# Designing a minibinder for a DUF3786 domain-containing protein

The binder covers a surface of its target, a DUF3786 domain-containing protein from Gammaproteobacteria, made mostly of loops, where acidic side chains lie among aromatic and aliphatic ones. Every structure and outcome here reflects a computed view of that interface, and none comes from an experiment.

Target sequence: MIEPNYIEIGTKEFSFTILNINPQKNLLPLTININGLSFGTLDSPTYMPSFIGDLKALVQGPFHKNYNLTIENFLENLCINQELIEHYRLTLEETFDDFSKIGVRNQESIFFLFKLHKNPFFIYPNLSEEIIYAEHVPINSVESALSELIKYVATLP

Starting binder: GAPTLTVTDRDGREVFRMEPGERDDFRERSLEERALLVIVYRADDRRPDRYVDRVARILGVDLSDGQREELFRQMERVREYLRERR

Co-folded model of the target and the binder:
């Protein structure tokens, strides 16, 4: 009853925080932590097949690959080009729909852009509306965290 | 009164029921209820089959065509109710 209700999977650079109260394989409340910033909500469960599928496509799929992006240029190239924004859009799952989301990788890194919409459905005390949060992390950090998440989900009822 | 969302399986058994209630009680609801409320609130009319399919998968039920239509109508009523109380 008084035990910790949270599980963290991943590293400082990229991790998931999961609310571990009666967890189900397909429905887990979770947030994504990227370089100390938390996106998503623990107030509603995420449908895991959609979430995992989109992250797999980001890490492994050709659609989110762009080897011309660098740590130095990704923000400028992705902020203003509407075609690239739509091309690299991350959907994830309905509990993330308070955000506009972009994910794209080069040879070494994954680049994320998240923007919290006005009048969100959920409350995000540490984020400001309409601010673009741009982060980059090593591919291995995301890949490792995702692999561990998949293993954890497989143990659930 | 507030609309009720009810799902029955092909055998006619009720497998799920909820009232949307006030949004303030969201955290007291089951995981399934919270997921369904978010899906209902976010649904759009252009792809109704998509959202009905997601609800069926979350609840683990197989629905007839008639039951799918009934579920969609219930989702529309609940969505209208939720958006009016935002």
């Amino acid at each position: 009853m008084i035990e910790p209700n949270y599980i963290e999977i991943g590293t400082k650079e990229f991790s998931f925080t999961i609310l571990n109260i009666n967890p189900q394989k397909n429905l887990l409340p979770l947030t994504i932590n990227i370089n100390g910033l938390s996106f998503g909500t623990l107030d509603s469960p995420t449908y895991m097949p959609s979430f995992i599928g989109d992250l797999k496509a980001l890490v492994q799929g050709p659609f989110h690959k762009n080897y011309n992006l660098t740590i130095e240029n990704f923000l400028e190239n992705l902020c203003i080009n509407q075609e690239l924004i739509e091309h690299y859009r991350l959907t994830l799952e309905e509990t993330f729909d308070d955000f506009s989301k972009i994910g794209v990788r080069n040879q070494e890194s994954i680049f994320f852009l998240f923007k919290l919409h006005k009048n969100p459905f959920f409350i995000y005390p540490n984020l400001s509306e309409e601010i673009i949060y741009a982060e980059h992390v090593p591919i291995n950090s995301v890949e490792s965290a995702l692999s561990e998440l998949i293993k954890y989900v497989a143990t659930l009822p | 009164g507030a609309p009720t969302l009810t799902v029955t399986d092909r055998d006619g058994r009720e497998v799920f029921r909820m009232e949307p209630g006030e949004r303030d009680d969201f955290r007291e609801r089951s995981l399934e209820e919270r997921a369904l409320l978010v899906i209902v609130y976010r649904a759009d009319d252009r792809r109704p089959d998509r959202y009905v399919d997601r609800v069926a998968r979350i609840l683990g039920v197989d629905l007839s065509d008639g039951q799918r239509e009934e579920l969609f109508r219930q989702m529309e009523r609940v969505r209208e109710y939720l958006r009016e109380r935002r």

The 86-residue binder initially meets this surface with helices 1, 2 and 3. Each candidate makes its changes to the best design so far and is compared with it.

## 1. V38E and R54A

What happens when V38E puts an acid in helix 2 and R54A shortens a side chain in helix 3?

Result: Predicted binding is reduced, and the candidate is dropped. Binder V38 originally rests against target E94 and F122, while binder R54 forms a salt bridge with E94. The candidate cannot be placed reliably; charge repulsion and the missing bridge could both contribute.

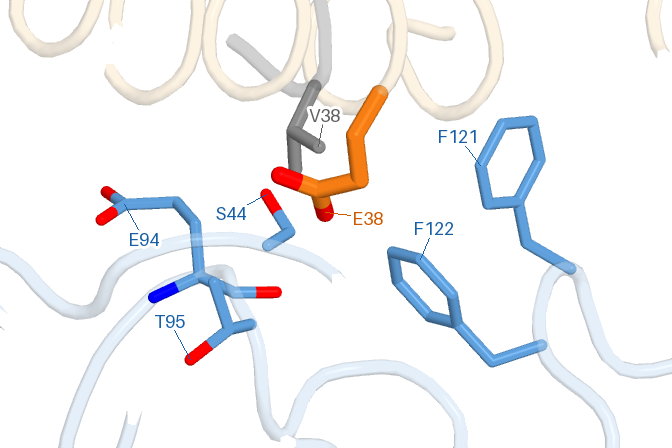
V38E is shown with the old side chain in gray, the new in orange, and target S44, E94, T95, F121 and F122 in blue. Only one of the repeated predictions is pictured each time, with dashes for its possible hydrogen bonds; the text follows the consensus of the predictions, so the two can differ.

## 2. R54Y

How does an aromatic ring in helix 3, R54Y, fare?

Result: The change is computed to be strongly unfavorable and is discarded. Besides pairing with target E94, the arginine lies against Y47 and hydrogen-bonds to S50. No dependable arrangement emerges with tyrosine, suggesting that a ring cannot replace arginine's charge and flexible reach.

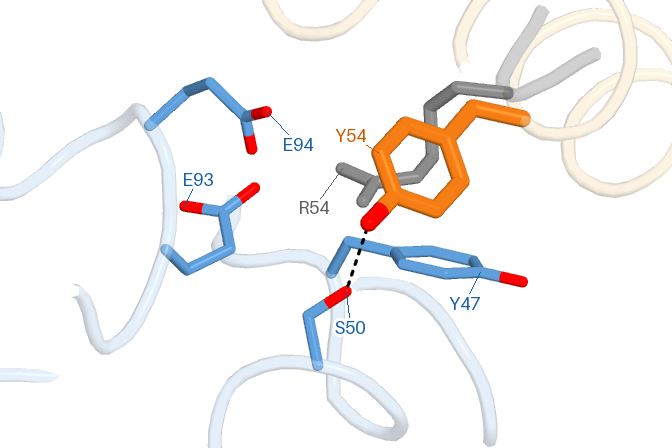
R54Y appears with target Y47, S50, E93 and E94.

## 3. R23P

What does R23P, a proline in helix 1, do?

Result: Predicted binding is essentially unchanged, so the starting design stays. Neither residue holds a consistent contact with the target. Elsewhere, binder F26 gains contact with target F121 while binder L31 leaves target Q24, shifts that may offset each other.

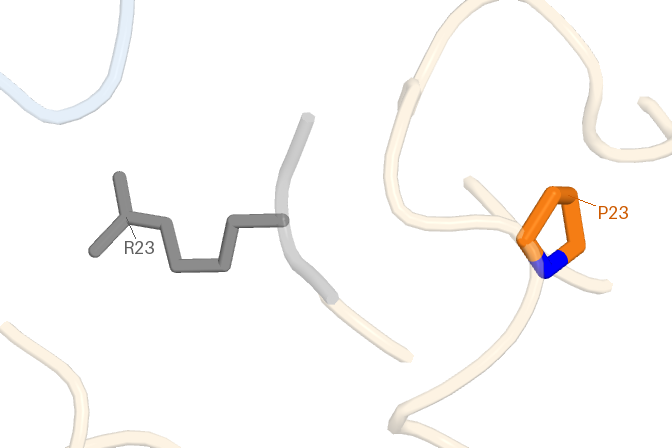
R23P is shown with the old binder overlaid on the new pose and no target residue close enough to draw.

## 4. R34L

Suppose R34L places a leucine in helix 2: what follows?

Result: This is predicted to destabilize the complex greatly and is not kept. Binder R34 hydrogen-bonds to the backbone of target D43. Leucine's side chain has no donor for that bond, which may explain why the binder's position becomes uncertain.

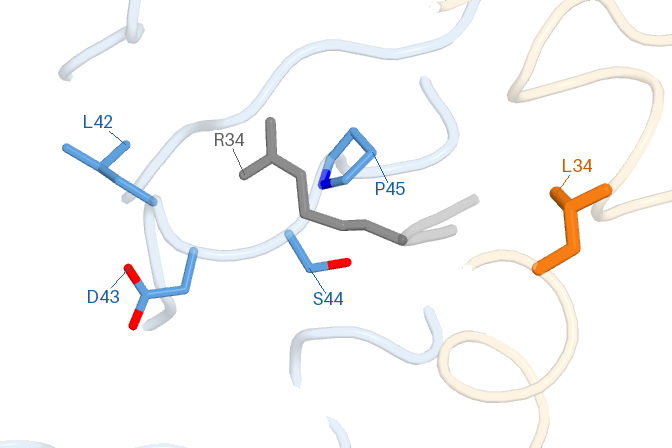
R34L is overlaid on the earlier pose beside target L42, D43, S44 and P45.

## 5. R27E and I58K

What comes of reversing a charge in helix 1 with R27E and adding one in helix 3 with I58K?

Result: Predicted binding is sharply reduced, and both changes are dropped. Binder R27 ordinarily forms a salt bridge with target D43, and binder I58 nestles against target L27 and Y47. The candidate finds no clear fit. Glutamate may repel D43 and lysine may suit the hydrophobic patch poorly, but their effects cannot be separated.

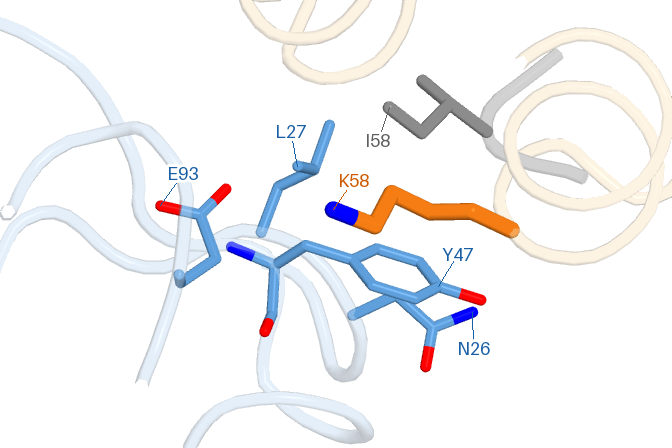
I58K is overlaid on the earlier pose near target N26, L27, Y47 and E93.

## 6. R34F

How does phenylalanine compare with arginine in helix 2, through R34F?

Result: It is computed to be highly unfavorable, so R34 stays. As with leucine, no reliable complex emerges. Both hydrophobic replacements lack a side-chain donor for the backbone of target D43, suggesting that bulk cannot substitute for this hydrogen bond.

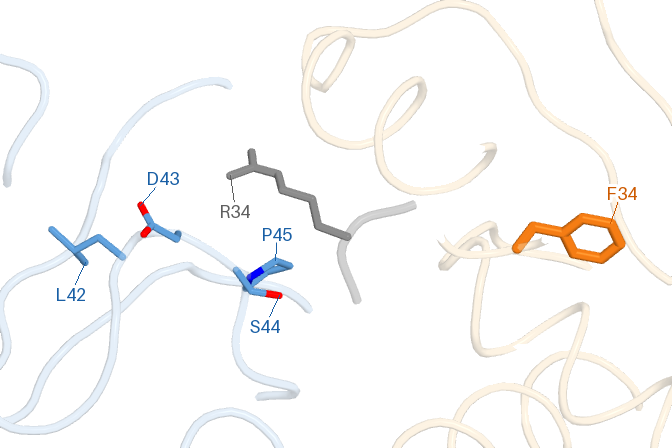
R34F is overlaid on the earlier pose beside target L42, D43, S44 and P45.

## 7. R86Y

What is the effect of R86Y, in the loop that ends the binder?

Result: It is predicted to stabilize the complex greatly, and this candidate becomes the best design so far. Arginine has no lasting contact here, whereas tyrosine lies against target F121. Binder F26 also gains contact with F121, and binder V38 with target T95. The new ring plausibly helps enclose F121 in an aromatic cluster, shielding it from water.

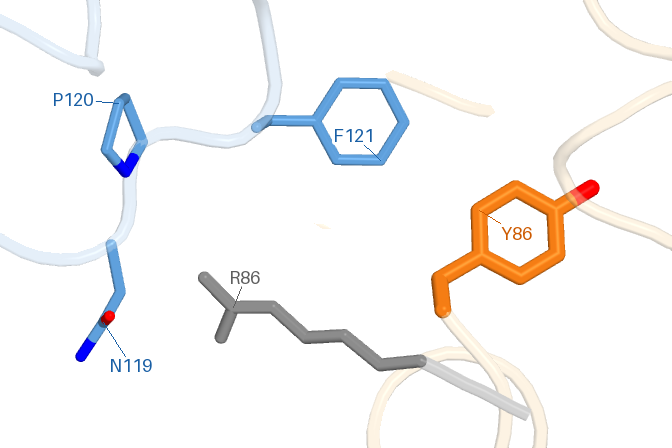
R86Y appears with target N119, P120 and F121.

## 8. E32R

Does reversing a charge in helix 2 with E32R matter?

Result: The change is computed to be about neutral and is left behind. Either side chain only grazes target L27, which offers no charge to pair with. Binder L31 loses contact with target Q24 at no apparent cost.

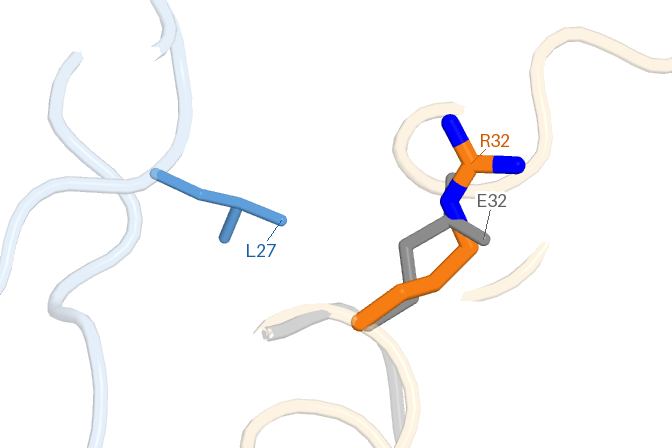
E32R is shown beside target L27.

## 9. R27V and Y86R

What happens with R27V in helix 1 and Y86R at the chain's end?

Result: Predicted binding is greatly reduced, and neither change is kept. The candidate has no trustworthy placement. Valine cannot form the salt bridge to target D43, and Y86R removes the ring that meets target F121. Undoing candidate 7 probably matters, though valine's share is unknown.

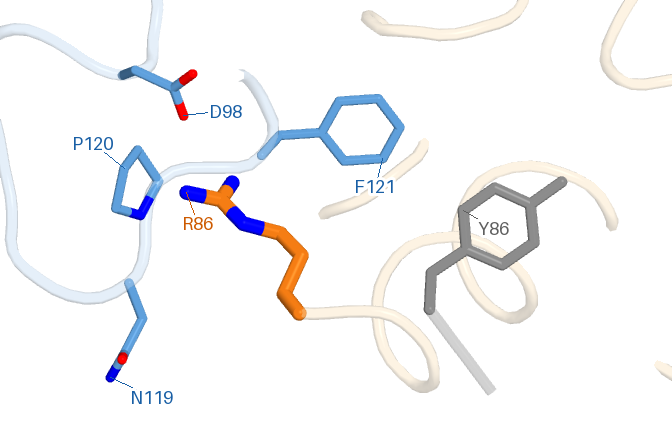
Y86R is overlaid on the earlier pose near target D98, N119, P120 and F121.

## 10. R27M and Y86F

How do R27M and Y86F fare at those same positions?

Result: Predicted binding is about the same, so R27 and Y86 remain. Methionine touches target D43 without a salt bridge, and phenylalanine still meets target F121. Binder A35 gains contact with target P45, while binder L31 leaves target Q24. In this setting, both the salt bridge and tyrosine's hydroxyl appear dispensable.

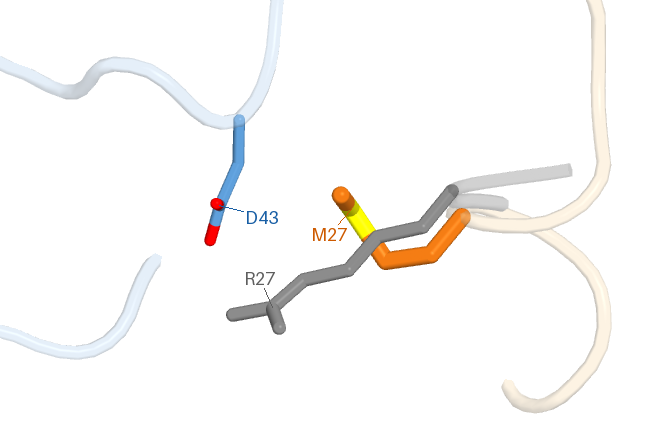
R27M is shown beside target D43.

## 11. L31P and Y41R

What follows when helix 2 takes both L31P and Y41R?

Result: The pair is predicted to destabilize the complex severely and is discarded. Beforehand, binder L31 touches target Q24 and P45, and binder Y41 touches target F121; afterward, the binding arrangement is unresolved. Proline may distort the helix, and arginine may disrupt the aromatic cluster, but neither is tested alone.

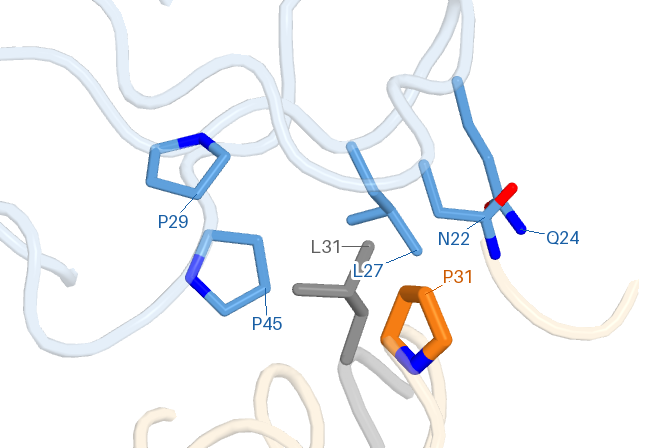
L31P appears with target N22, Q24, L27, P29 and P45.

## 12. D45E

What does lengthening an acidic side chain in a binder loop, D45E, do?

Result: Predicted binding is effectively unchanged, and the change is not adopted. Neither acid engages the target consistently, and the charge is the same.

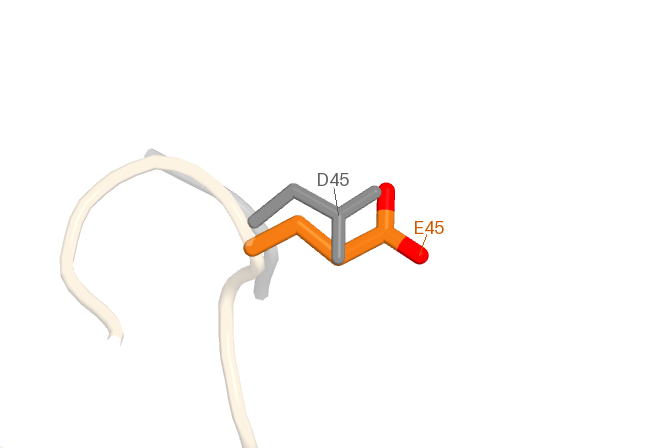
D45E is shown with no target residue close enough to draw.

## 13. D45E and E80D

And if D45E comes with E80D, which shortens an acid in helix 4?

Result: Predicted binding is improved, and both changes carry forward. Neither position makes a lasting target contact, and binder L31 loses its contact with target Q24, so the contacts do not explain the gain. Since D45E alone is neutral, E80D or the combination seems responsible.

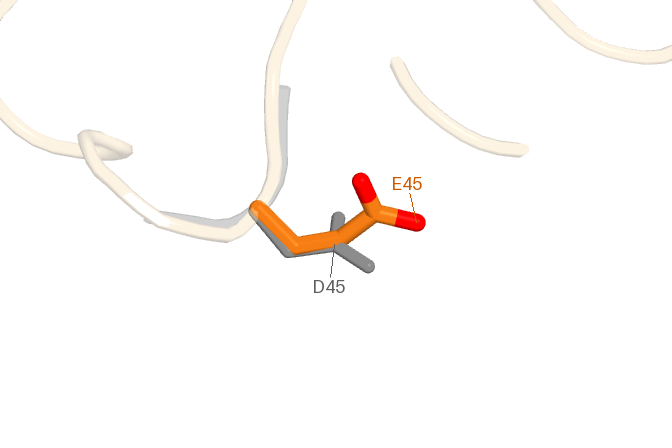
D45E is shown in this candidate, with no target residue within drawing range.

## 14. R10E and L31W

What comes of R10E in a loop together with L31W in helix 2?

Result: The pair is computed to be favorable, giving a new best design so far. Binder L31 touches only target P45, whereas tryptophan spreads across L19, P29 and P45 and hydrogen-bonds to the backbone of I21. Binder R34 also gains contact with target S44.

A broad ring with an NH donor suits this patch and is the likelier cause. Still, R10E may contribute, although binder position 10 has no regular target contact before or after.

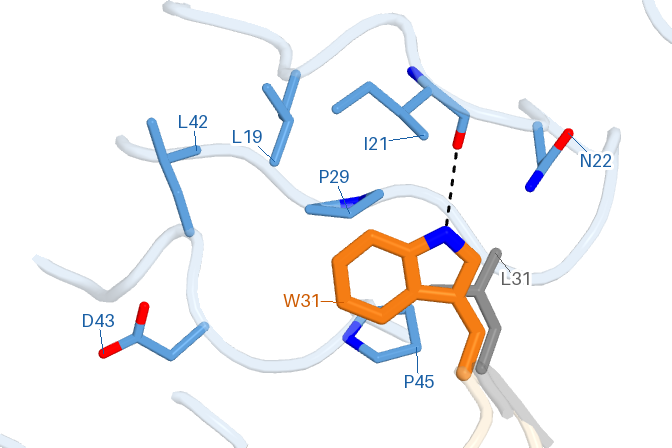
L31W appears with target residues including L19, I21, P29 and P45.

## 15. R42I and R54V

How do branched hydrophobic residues fare, with R42I in helix 2 and R54V in helix 3?

Result: Predicted binding is steeply reduced, so both arginines stay. Binder R42 lies along target E94 and D97, hydrogen-bonds to the E94 backbone and forms a salt bridge with D98. Binder R54 bonds with target S50 and E94. The replacements cannot make these polar interactions, which may be why no convincing complex emerges.

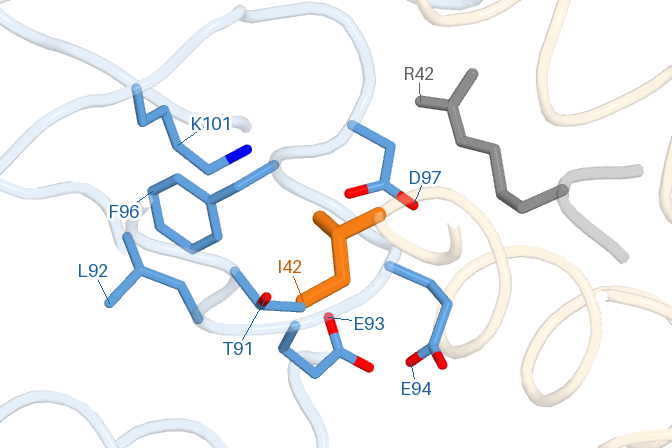
R42I is overlaid on the earlier pose near target residues including E93, E94 and D97.

## 16. R23W and R42L

What happens when R23W in helix 1 accompanies R42L in helix 2?

Result: The combination is computed to be very unfavorable and is dropped. In the best design so far, binder R23 hydrogen-bonds to the backbone of target F121, and binder R42 pairs with target D98. The candidate's placement is uncertain. Losing R42 is a plausible cause, but the bulky tryptophan could also interfere.

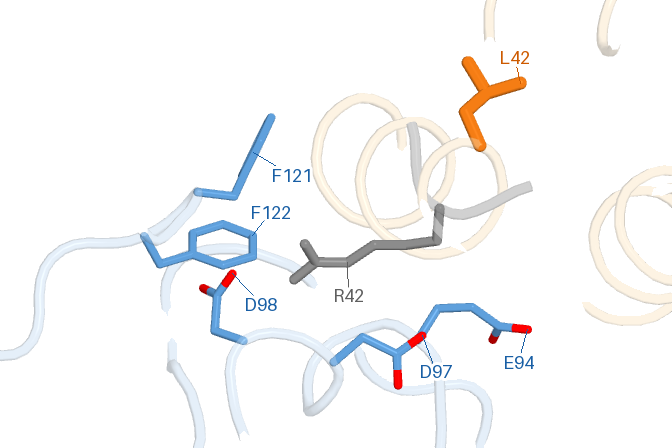
R42L is overlaid on the earlier pose near target E94, D97, D98, F121 and F122.

## 17. R42L and R54L

What about helix-friendly leucines in helices 2 and 3, R42L and R54L?

Result: Together they are predicted to destabilize the complex greatly, and neither is retained. No well-defined fit emerges, and leucines cannot form the salt bridges to target D98 and E94. Leucine suits helices better than the residues in candidate 15, so lost polar interactions are the likelier explanation for both outcomes.

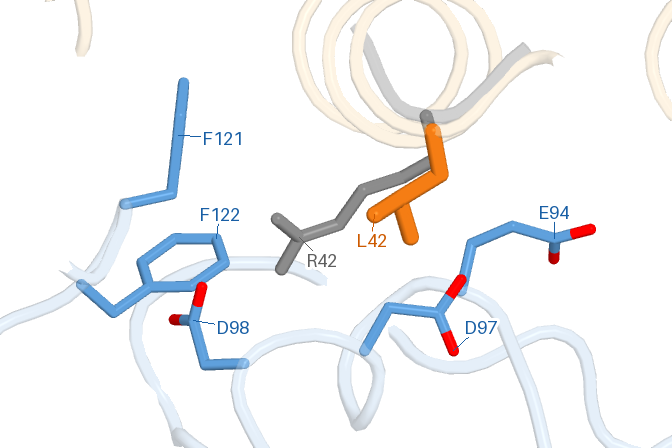
R42L from this candidate is overlaid on the earlier pose beside target E94, D97, D98, F121 and F122.

## What this target wants from a binder

Candidate 14 is the best overall. It carries R10E, L31W, D45E, E80D and R86Y, and its predicted binding is greatly improved over the start, with a confidently modelled interface.

Final binder: GAPTLTVTDEDGREVFRMEPGERDDFRERSWEERALLVIVYRADERRPDRYVDRVARILGVDLSDGQREELFRQMERVRDYLRERY

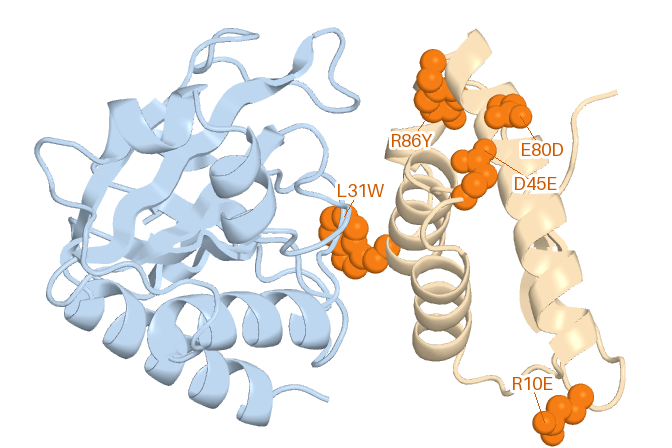
The final complex shows the target in pale blue and the binder in pale orange, with side chains that differ from the start as orange spheres.

The predictions favor arginines facing the target's acids and loop backbone: binder R34 at the backbone of target D43, binder R42 at target E94 and D98, and binder R54 at target S50 and E94. Single changes support R34 and R54, while R42 is only tested in pairs.

They also favor hydrophobic cover. Binder F26, L37, Y41 and Y86 surround target F121, and phenylalanine appears acceptable at position 86. Binder W31 spans target L19, P29 and P45, binder V38 meets target F122, and binder I58 meets target L27 and Y47.

The predictions argue against hydrophobic replacements at binder positions 34, 42 and 54, and against losing the ring at 86. Paired changes also cast doubt on charges at 38, 41 and 58 and on proline at 31. Position 32 tolerates either charge, and position 27 appears to accept methionine.